# An antibody Fv against a Burkholderia metal ABC transporter ATPase

## The starting interface

The starting design was an antibody Fv lying across the β-strands of a Burkholderia metal ABC transporter ATPase, whose sequence here may represent a single domain.

Target sequence: MGIWMQIAYFGFAGSTQLEAEASIHLMSLEQFSTHLAGCHLAIEAMDASTRQPRYDVRLDLIMRNGEFRPVPHMTGADPMDALERAFDLAERQLATTAGTGTHENRR

Starting design: VH: EVQLQQSGAELVRPGALVKLSCKASGFNLAFYYIHWVKQRPEQGLEWIGRILQVWKNLIYDPKFQGKASITADTSSNTAYLQLSSLTSEDTAVYYCARDFSDLDNYTFKYWGQGTSVTVSS VL: DIQMTQSPASLSVSVGETVTITCRASENIDDELAWYQQKQGKSPQLLVYAADELADGVPSRFSGSGSGTQYSLKINSLQSEDFGNYYCQHVGTYLSLTFGGGTKLEIK

Folding the sequences together gives this model.
């Protein structure tokens, strides 16, 4: 059973490149499909006053039991990099919960 | 600078309805959980619920189902707490607080200054 | 439902002493615990997150420790500005958030 994703953009129109990259990163989470149903991905372009926008990426994981698990926000000048970091952290969080069930790797 | 500015004190009669506000500055309110917390003078902190407006994700503690209504308005960057059918047990200070975010493991880093609600006959 | 039992409920101590406040969870909470200080008439202020991480600007005389179901906040060499109320909080990832009952720290 596949994992679904919804994407929302604020302060810019998004791009097909961002959506393609998000889909590639979503595939890295397919190994958790027995517990993970999908995710919500929200991306905001910030700092409109500076002409050098920064991006804020919010990723929320939707579990099949109805729980959702927020991933800490990732920010930066490159939305592709922030997107990658968000999905990397999501994968680590899911692996910790699925593997041990008792210990989280915190930084 | 991240700030949460709450509305002023309320003196209201039993059975009335009150709507408290929490205006965010320095961040987009829709992208963070906004929590509401109740504190009665003789008691500790009670979590009322939270909202994540970007996805309209809204959760209440069961004790506040039917008593509290949490909303947010993205255009004004403001969250609201509405309390209905007020009784003396609703006399408290009400705080808003921002979302667990970043690598801080879901803590309330930012708090509003609180709004005092007094329900008197 | 995860219950948080905080002790002691109140404590009367002198400046310079070391105090420990404890918080017990009804089940393993995997270090998902925060500590807050609240002075009279003020909003709560974050002291510790992730059980043992000190929040920015918090003096090093504060420390958090513990794991599983048992957690502690320690204040070394108590200062006069440290008197007030202290709360632990389970900061779970999904449904509800639970505060401990609080500890009132008073000057002797």
């Amino acid at each position: 059973m596949g994992i679904w994703m919804q994407i929302a953009y604020f302060g810019f129109a998004g791009s097909t490149q961002l959506e393609a990259e998000a889909s590639i990163h979503l595939m890295s989470l397919e190994q958790f499909s027995t517990h993970l149903a999908g995710c919500h991905l929200a991306i905001e372009a910030m700092d409109a006053s500076t002409r050098q926008p920064r991006y804020d990426v919010r990723l929320d994981l939707i579990m099949r039991n109805g729980e959702f698990r927020p991933v800490p926000h990732m920010t930066g000048a490159d939305p592709m990099d922030a997107l990658e970091r968000a999905f990397d952290l999501a994968e680590r969080q899911l692996a910790t919960t699925a593997g041990t069930g008792t210990h989280e790797n915190r930084r | 600078e991240v700030q949460l500015q709450q509305s002023g004190a309320e003196l209201v009669r039993p059975g009335a309805l009150v709507k408290l506000s929490c205006k965010a500055s320095g961040f987009n309110l829709a992208f963070y959980y906004i929590h509401w917390v109740k504190q009665r003078p003789e008691q500790g902190l009670e979590w009322i619920g939270r909202i994540l407006q970007v996805w309209k994700n809204l959760i209440y503690d069961p004790k506040f189902q039917g008593k509290a209504s949490i909303t947010a308005d993205t255009s004004s960057n403001t969250a609201y707490l509405q309390l209905s059918s007020l009784t003396s047990e609703d006399t408290a200070v009400y705080y808003c607080a921002r979302d667990f975010s970043d690598l801080d493991n879901y803590t309330f880093k930012y708090w509003g200054q609180g709004t005092s609600v007094t329900v008197s006959s | 439902d995860i219950q948080m039992t905080q002790s002691p409920a109140s404590l009367s101590v002198s400046v310079g002493e070391t105090v420990t406040i404890t918080c017990r969870a009804s089940e393993n909470i995997d270090d998902e615990l925060a500590w807050y200080q609240q002075k009279q008439g003020k909003s709560p202020q974050l002291l510790v997150y992730a059980a043992d991480e000190l929040a920015d600007g918090v003096p090093s005389r504060f420390s958090g420790s513990g794991s599983g179901t048992q957690y502690s906040l320690k204040i070394n060499s108590l200062q006069s500005e440290d008197f007030g109320n202290y709360y632990c909080q389970h900061v779970g990832t999904y449904l509800s958030l639970t505060f401990g009952g609080g500890t009132k720290l008073e000057i002797k």

All structures and binding effects here were computed, so experiments might show something different. Numbering runs sequentially along each chain, without an antibody numbering scheme.

The heavy chain made most of the contacts. Its Phe31, in CDR-H1, lay among target side chains including Phe10, Ala42 and Glu44, while its Tyr32 hydrogen-bonded to target Asp56. Heavy-chain Tyr33 and Leu52 leaned on target Arg58, heavy-chain Trp55 covered neighbouring strands, and CDR-H3 met target Pro70. The light chain reached target Glu67 and the helix carrying Thr102. Each variant was built on, and compared with, the best design up to that point, called the working design.

## CDR-H2, the CDR3 loops and the target strands

The first variant combined heavy-chain Trp55→Gln/light-chain Tyr94→His. The tryptophan had covered target Gln6 to Ala8 and His40 to Ala42, and the tyrosine had touched target Glu67. The variant was predicted to be strongly affinity-lowering and was dropped. It could not be placed reliably on the target. Losing the broad indole surface was a plausible cause, though neither swap was tested alone.

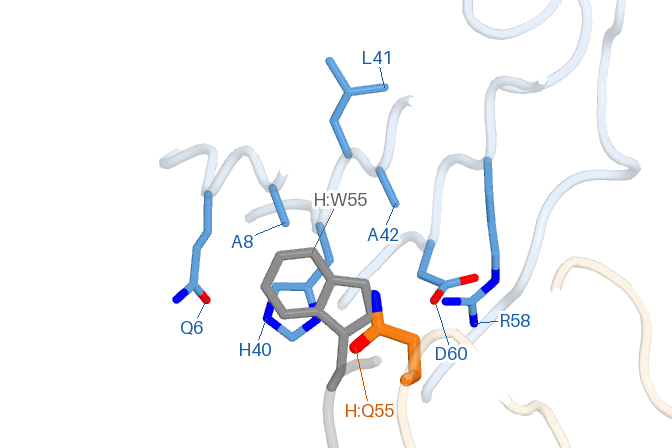
Heavy-chain Trp55→Gln near target Gln6, Ala8 and His40, with the old side chain gray, the new one orange and target residues blue. Only one of the repeated predictions is pictured each time, with dashes for its possible hydrogen bonds; the text counts only contacts that most of the models share.

Next came heavy-chain Leu52→Tyr/light-chain Asp31→Glu/light-chain Tyr94→His. The leucine had rested on target Arg58, the aspartate had grazed target Arg106, and the tyrosine had met target Glu67. The predicted direction of binding was sharply downward, so the starting design stayed. Tyr52 reached target Asp60 as well as Arg58, but Glu31 had no stable partner and His94 only brushed target Glu67. Packing elsewhere against target Ala42, Glu44 and Thr102 disappeared, suggesting a disturbed fit.

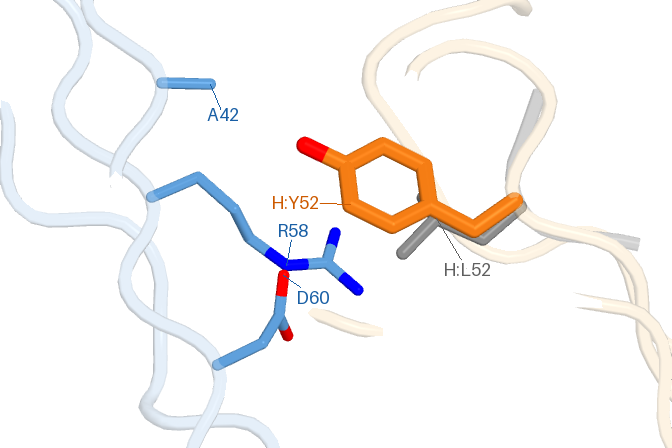
Heavy-chain Leu52→Tyr beside target Ala42, Arg58 and Asp60.

In heavy-chain Asp99→Thr/heavy-chain Asp102→Phe/light-chain Tyr94→Asn, only the tyrosine had held a firm contact, with target Glu67, while Asp102 had skimmed target Pro72 and His73. With these swaps, predicted affinity fell steeply, and none was kept. No dependable binding arrangement emerged, so contacts could not identify the cause.

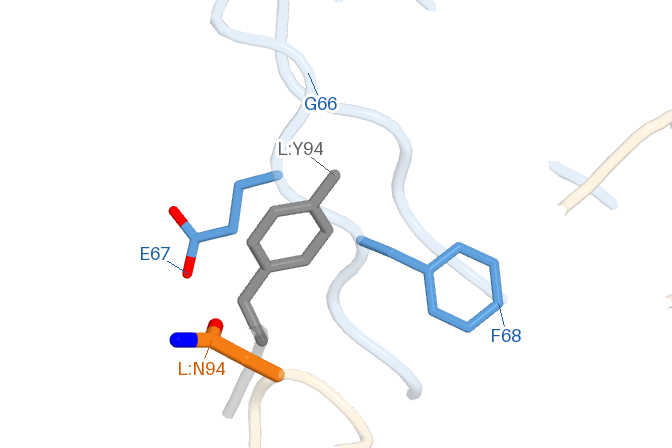
Light-chain Tyr94→Asn near target Gly66, Glu67 and Phe68.

Heavy-chain Asn57→His changed a residue that lay against target Phe68. Our model suggested that the swap enhanced recognition, and it entered the working design. His57 kept that contact, touched target Asp60 and hydrogen-bonded to target His40. An imidazole ring offers both a flat face and polar nitrogens, which probably outweighed the loss of some CDR-H1 packing on target Glu44 and a backbone hydrogen bond to target His73.

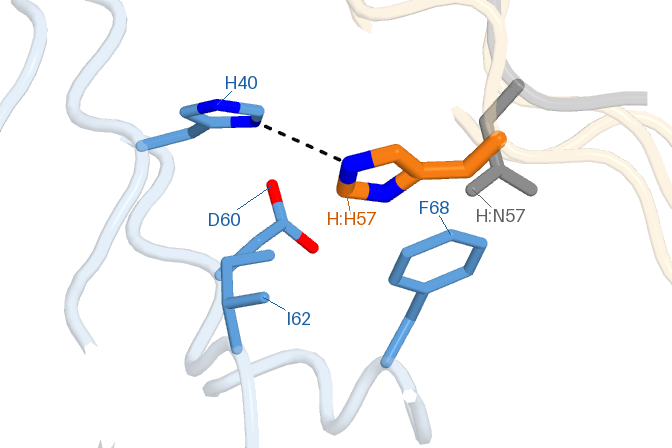
Heavy-chain Asn57→His among target His40, Asp60, Ile62 and Phe68.

Light-chain Tyr94→Asp replaced a ring that now rested on target Arg69. The variant was predicted to be roughly affinity-preserving and was not adopted. Asp94 made no lasting contact, so the ring seemed dispensable in this setting. That cautioned against blaming the earlier losses on its removal alone.

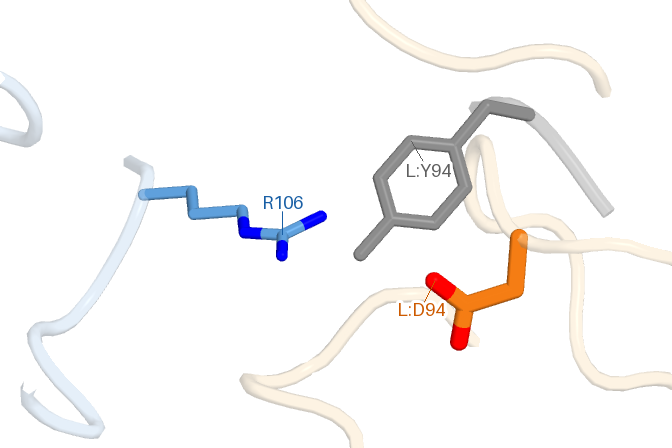
Light-chain Tyr94→Asp with target Arg106, the old binder superimposed on the new pose.

## CDR-H1, target Arg58 and the helix

The heavy-chain swaps Asn28→His/Phe31→Met/Leu103→Trp came together. Asn28 had hydrogen-bonded to target Glu44, Phe31 had spread across the patch around target Phe10 and Ala42, and Leu103 had grazed target Pro72. Modelled binding moved upward, and all three were carried forward. His28 lay against target Phe10 and Glu44. Met31 contacted target Phe10, Ala42, Glu44 and Asp56, and its backbone bonded to target Arg58 and, once again, His73. Trp103 only brushed target Pro72 and Arg106. Flexible methionine may have let the backbone settle, but its share of the gain was not isolated.

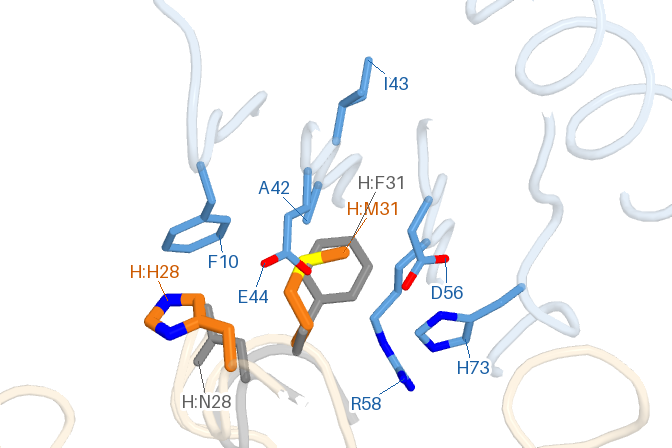
Heavy-chain Phe31→Met/Asn28→His against target Phe10, Ala42, Glu44, Asp56, Arg58 and His73.

Heavy-chain Leu52→Phe altered only the leucine resting on target Arg58. With this swap, expected affinity fell greatly, and leucine stayed. Phe52 touched target Arg58 and Asp60, and heavy-chain Asp99 gained a salt bridge to that arginine, so the contacts did not explain the loss. Perhaps a rigid ring, like the earlier tyrosine, crowded these charged residues or screened them from water.

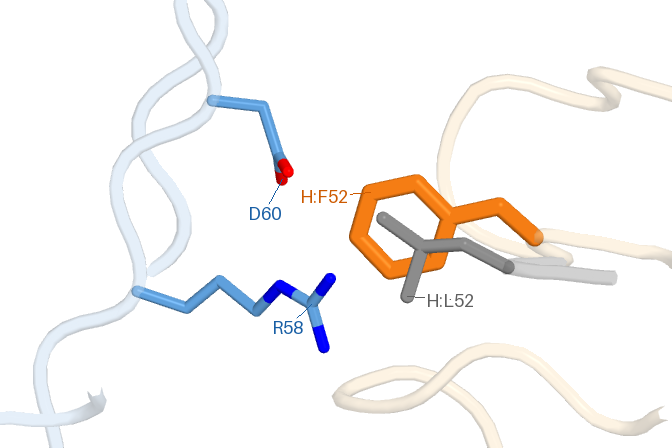
Heavy-chain Leu52→Phe beside target Arg58 and Asp60.

Heavy-chain His28→Asn/light-chain Glu32→Tyr reverted the histidine lying on target Phe10 and Glu44 and replaced a glutamate that had no regular partner. Our model suggested improved recognition, and this became the working design. Asn28 retained contact with target Glu44, while light-chain Tyr32 reached target Thr102. Aromatic packing on the helix was one possible reason, although the reversion or the removal of a negative charge could also have contributed.

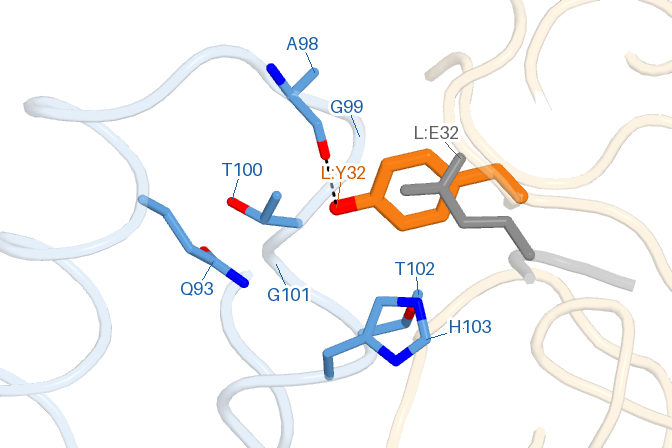
Light-chain Glu32→Tyr near target Gly101, Thr102 and His103.

## CDR-H3 and its neighbours

Heavy-chain Leu52→Phe/Ser101→Gly/Tyr106→Gln changed the leucine on target Arg58, a serine joined to target His73 by a hydrogen bond between backbones, and a tyrosine on target Pro70. Predicted binding went steeply downward, and the variant was discarded. Phe52 again met target Arg58 and Asp60, Gly101 only skimmed target Pro72 and His73, and Gln106 lost touch. Since Leu52→Phe had been damaging alone, it might have accounted for much of this result.

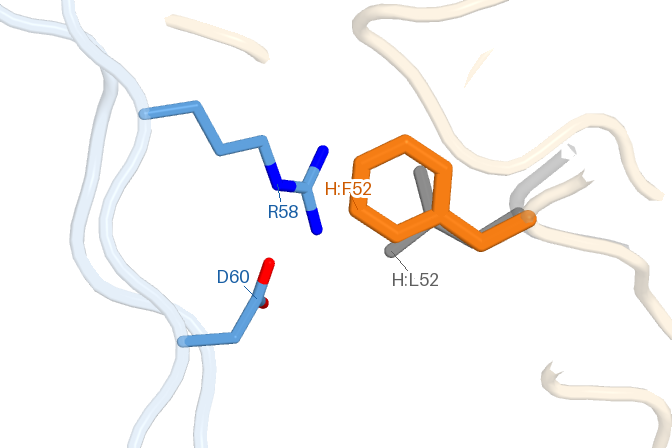
Heavy-chain Leu52→Phe with target Arg58 and Asp60.

Heavy-chain Asp102→Ser/light-chain Leu95→Phe involved glancing contacts, the aspartate with target Pro72 and His73 and the leucine with target Glu67. With these swaps, computed affinity stayed about where it was, and the working design stood. Ser102 grazed target Pro70, Pro72 and Arg106, Phe95 found no stable partner, and heavy-chain Trp55 regained target Leu41. Both edited positions appeared peripheral.

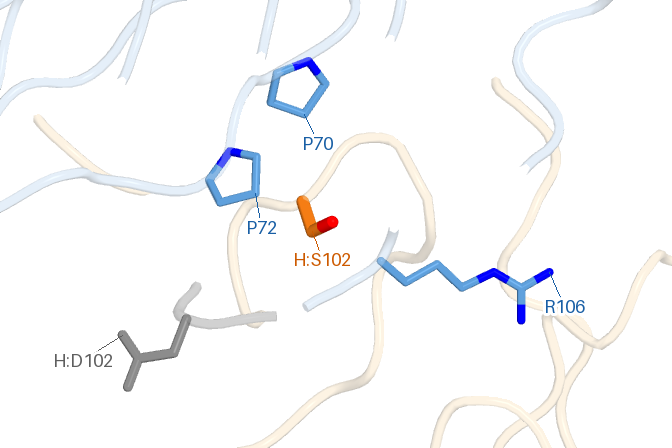
Heavy-chain Asp102→Ser near target Pro70, Pro72 and Arg106, the old binder superimposed on the new pose.

Heavy-chain Ser101→Asn/light-chain Tyr32→Ser replaced the partners of target His73 and Thr102, respectively. Our model suggested little effect on recognition, and neither swap was retained. Asn101 only brushed target Pro72 and Ser32 lost the helix contact, but light-chain Glu53 formed a salt bridge with target Arg107. Either that bridge compensated, or the lost contacts had contributed little.

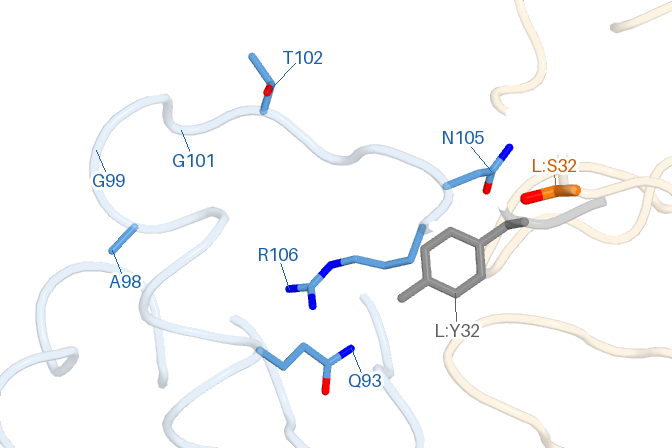
Light-chain Tyr32→Ser near target Thr102, Asn105 and Arg106.

Heavy-chain Tyr106→Met/light-chain Glu53→Asp exchanged the ring on target Pro70 and shortened a glutamate that had no steady partner in the working design. The variant was predicted to be about affinity-neutral and was set aside. Met106 scarcely reached the proline, while light-chain Ala50 settled against target Arg106, possibly offsetting a modest loss.

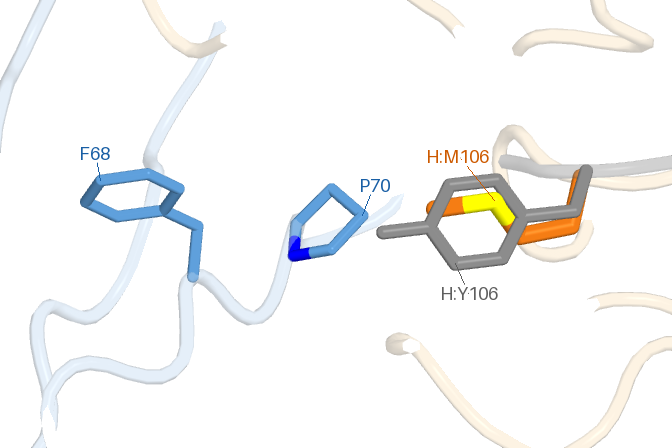
Heavy-chain Tyr106→Met beside target Phe68 and Pro70.

## The Arg58 patch and the light-chain edge

In heavy-chain Tyr33→Arg/His57→Tyr/Asn105→Gln, Tyr33 had lain against target Arg58 and Pro70, and His57 against target Phe68. Asn105 had touched target Pro70 and hydrogen-bonded to the backbone of target Val71. The direction of modelled binding was far downward, and the working design stayed. Arg33 put a positive charge near target Arg58, and Gln105 only grazed target Arg106, although Tyr57 bonded to target His40. The Fv shifted, gaining some contacts but separating heavy-chain Ser101 and Tyr106 from their partners. Charge repulsion was a likely cause, though it was not tested separately.

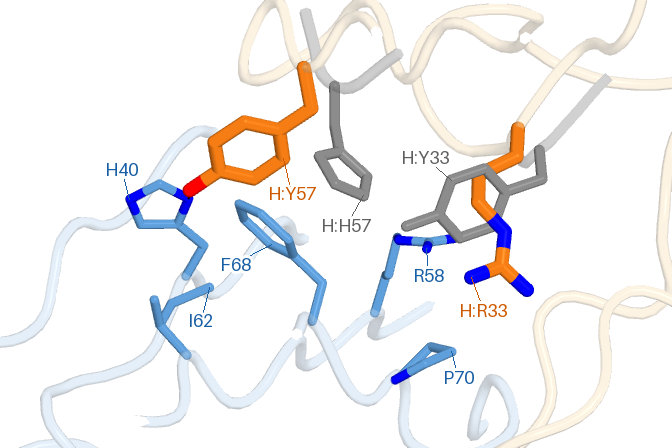
Heavy-chain His57→Tyr/Tyr33→Arg among target His40, Arg58, Phe68 and Pro70.

Heavy-chain Asn28→Ser/heavy-chain Leu52→Gln/light-chain Tyr94→His changed residues touching target Glu44, Arg58 and the stretch from Glu67 to Arg69, respectively. With these swaps, predicted affinity fell markedly, and none was kept. Ser28 and His94 made only faint contacts, and Gln52 had no stable partner. Heavy-chain Ser101 lost its backbone bond, while light-chain Asp31 gained target His103. Thinner packing at several sites probably added up, consistent with a preference for leucine at heavy-chain position 52.

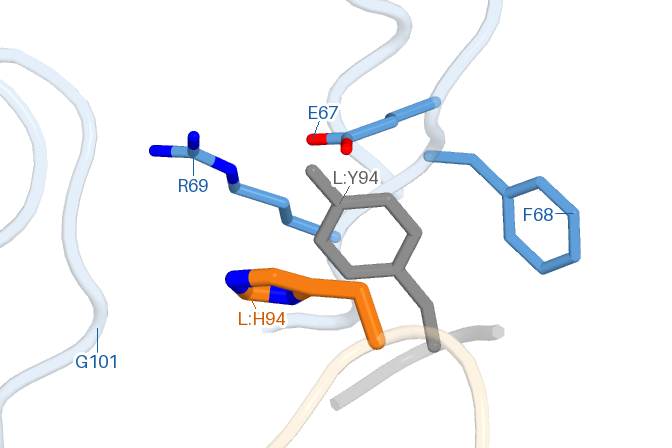
Light-chain Tyr94→His beside target Glu67, Phe68 and Arg69.

Heavy-chain Asp99→Ser/light-chain Ala50→Leu/light-chain Leu95→Phe replaced residues that had lightly brushed target Arg58, Arg106 and Glu67, respectively. The variant was predicted to be broadly affinity-preserving and was not taken forward. None of the new side chains held a contact, though light-chain Tyr32 gained a hydrogen bond to the backbone of target His103. Such marginal contacts apparently cost little to give up.

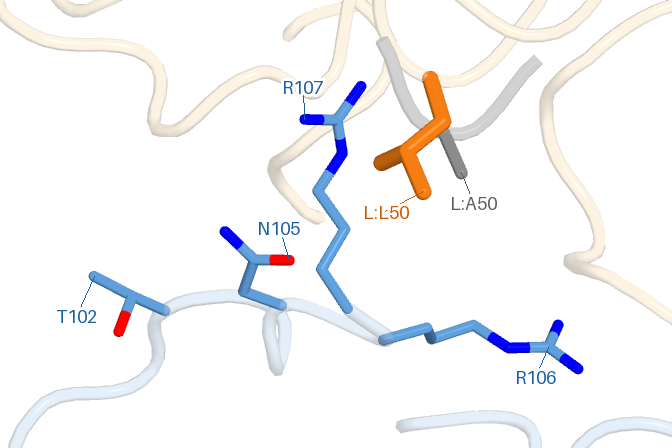
Light-chain Ala50→Leu near target Thr102, Asn105, Arg106 and Arg107.

## The whole interface

The best design overall carried heavy-chain Phe31→Met/Asn57→His/Leu103→Trp and light-chain Glu32→Tyr. It was predicted to bind far better than the start, with a confidently modelled interface in which heavy-chain Trp103 touched target Asn105 and light-chain Asp52 formed a salt bridge with target Arg106.

Final design: VH: EVQLQQSGAELVRPGALVKLSCKASGFNLAMYYIHWVKQRPEQGLEWIGRILQVWKHLIYDPKFQGKASITADTSSNTAYLQLSSLTSEDTAVYYCARDFSDWDNYTFKYWGQGTSVTVSS VL: DIQMTQSPASLSVSVGETVTITCRASENIDDYLAWYQQKQGKSPQLLVYAADELADGVPSRFSGSGSGTQYSLKINSLQSEDFGNYYCQHVGTYLSLTFGGGTKLEIK

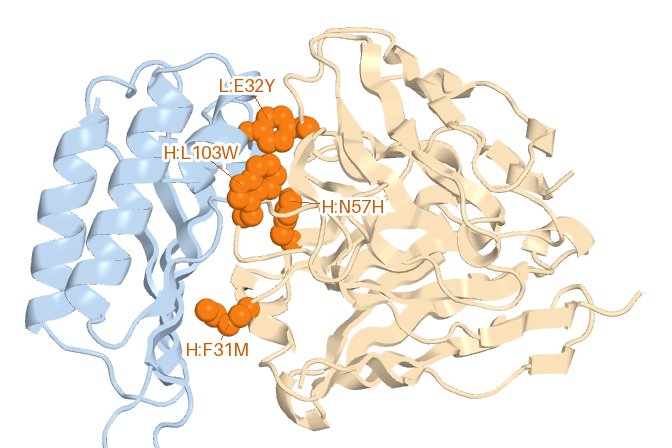
The final complex, with the target pale blue, the binder pale orange and side chains that differ from the start as orange spheres.

The predictions favored an interface carried by the heavy chain on the target strands. That meant a broad aromatic Trp55, a compact aliphatic Leu52 and an uncharged Tyr33 beside target Arg58, and His57 against target Phe68, the only gain traced to a single swap. A flexible, nonpolar heavy-chain Met31, and aromatic heavy-chain Trp103 and light-chain Tyr32 facing the helix, were favored as parts of combinations. Light-chain positions 94 and 95 and several CDR-H3 positions tolerated at least some swaps.

The predictions argued most directly against an aromatic ring at heavy-chain position 52, even though it added contacts. On the less certain evidence of combined swaps, they also argued against glutamine at heavy-chain positions 52 or 55 and against a positive charge beside target Arg58.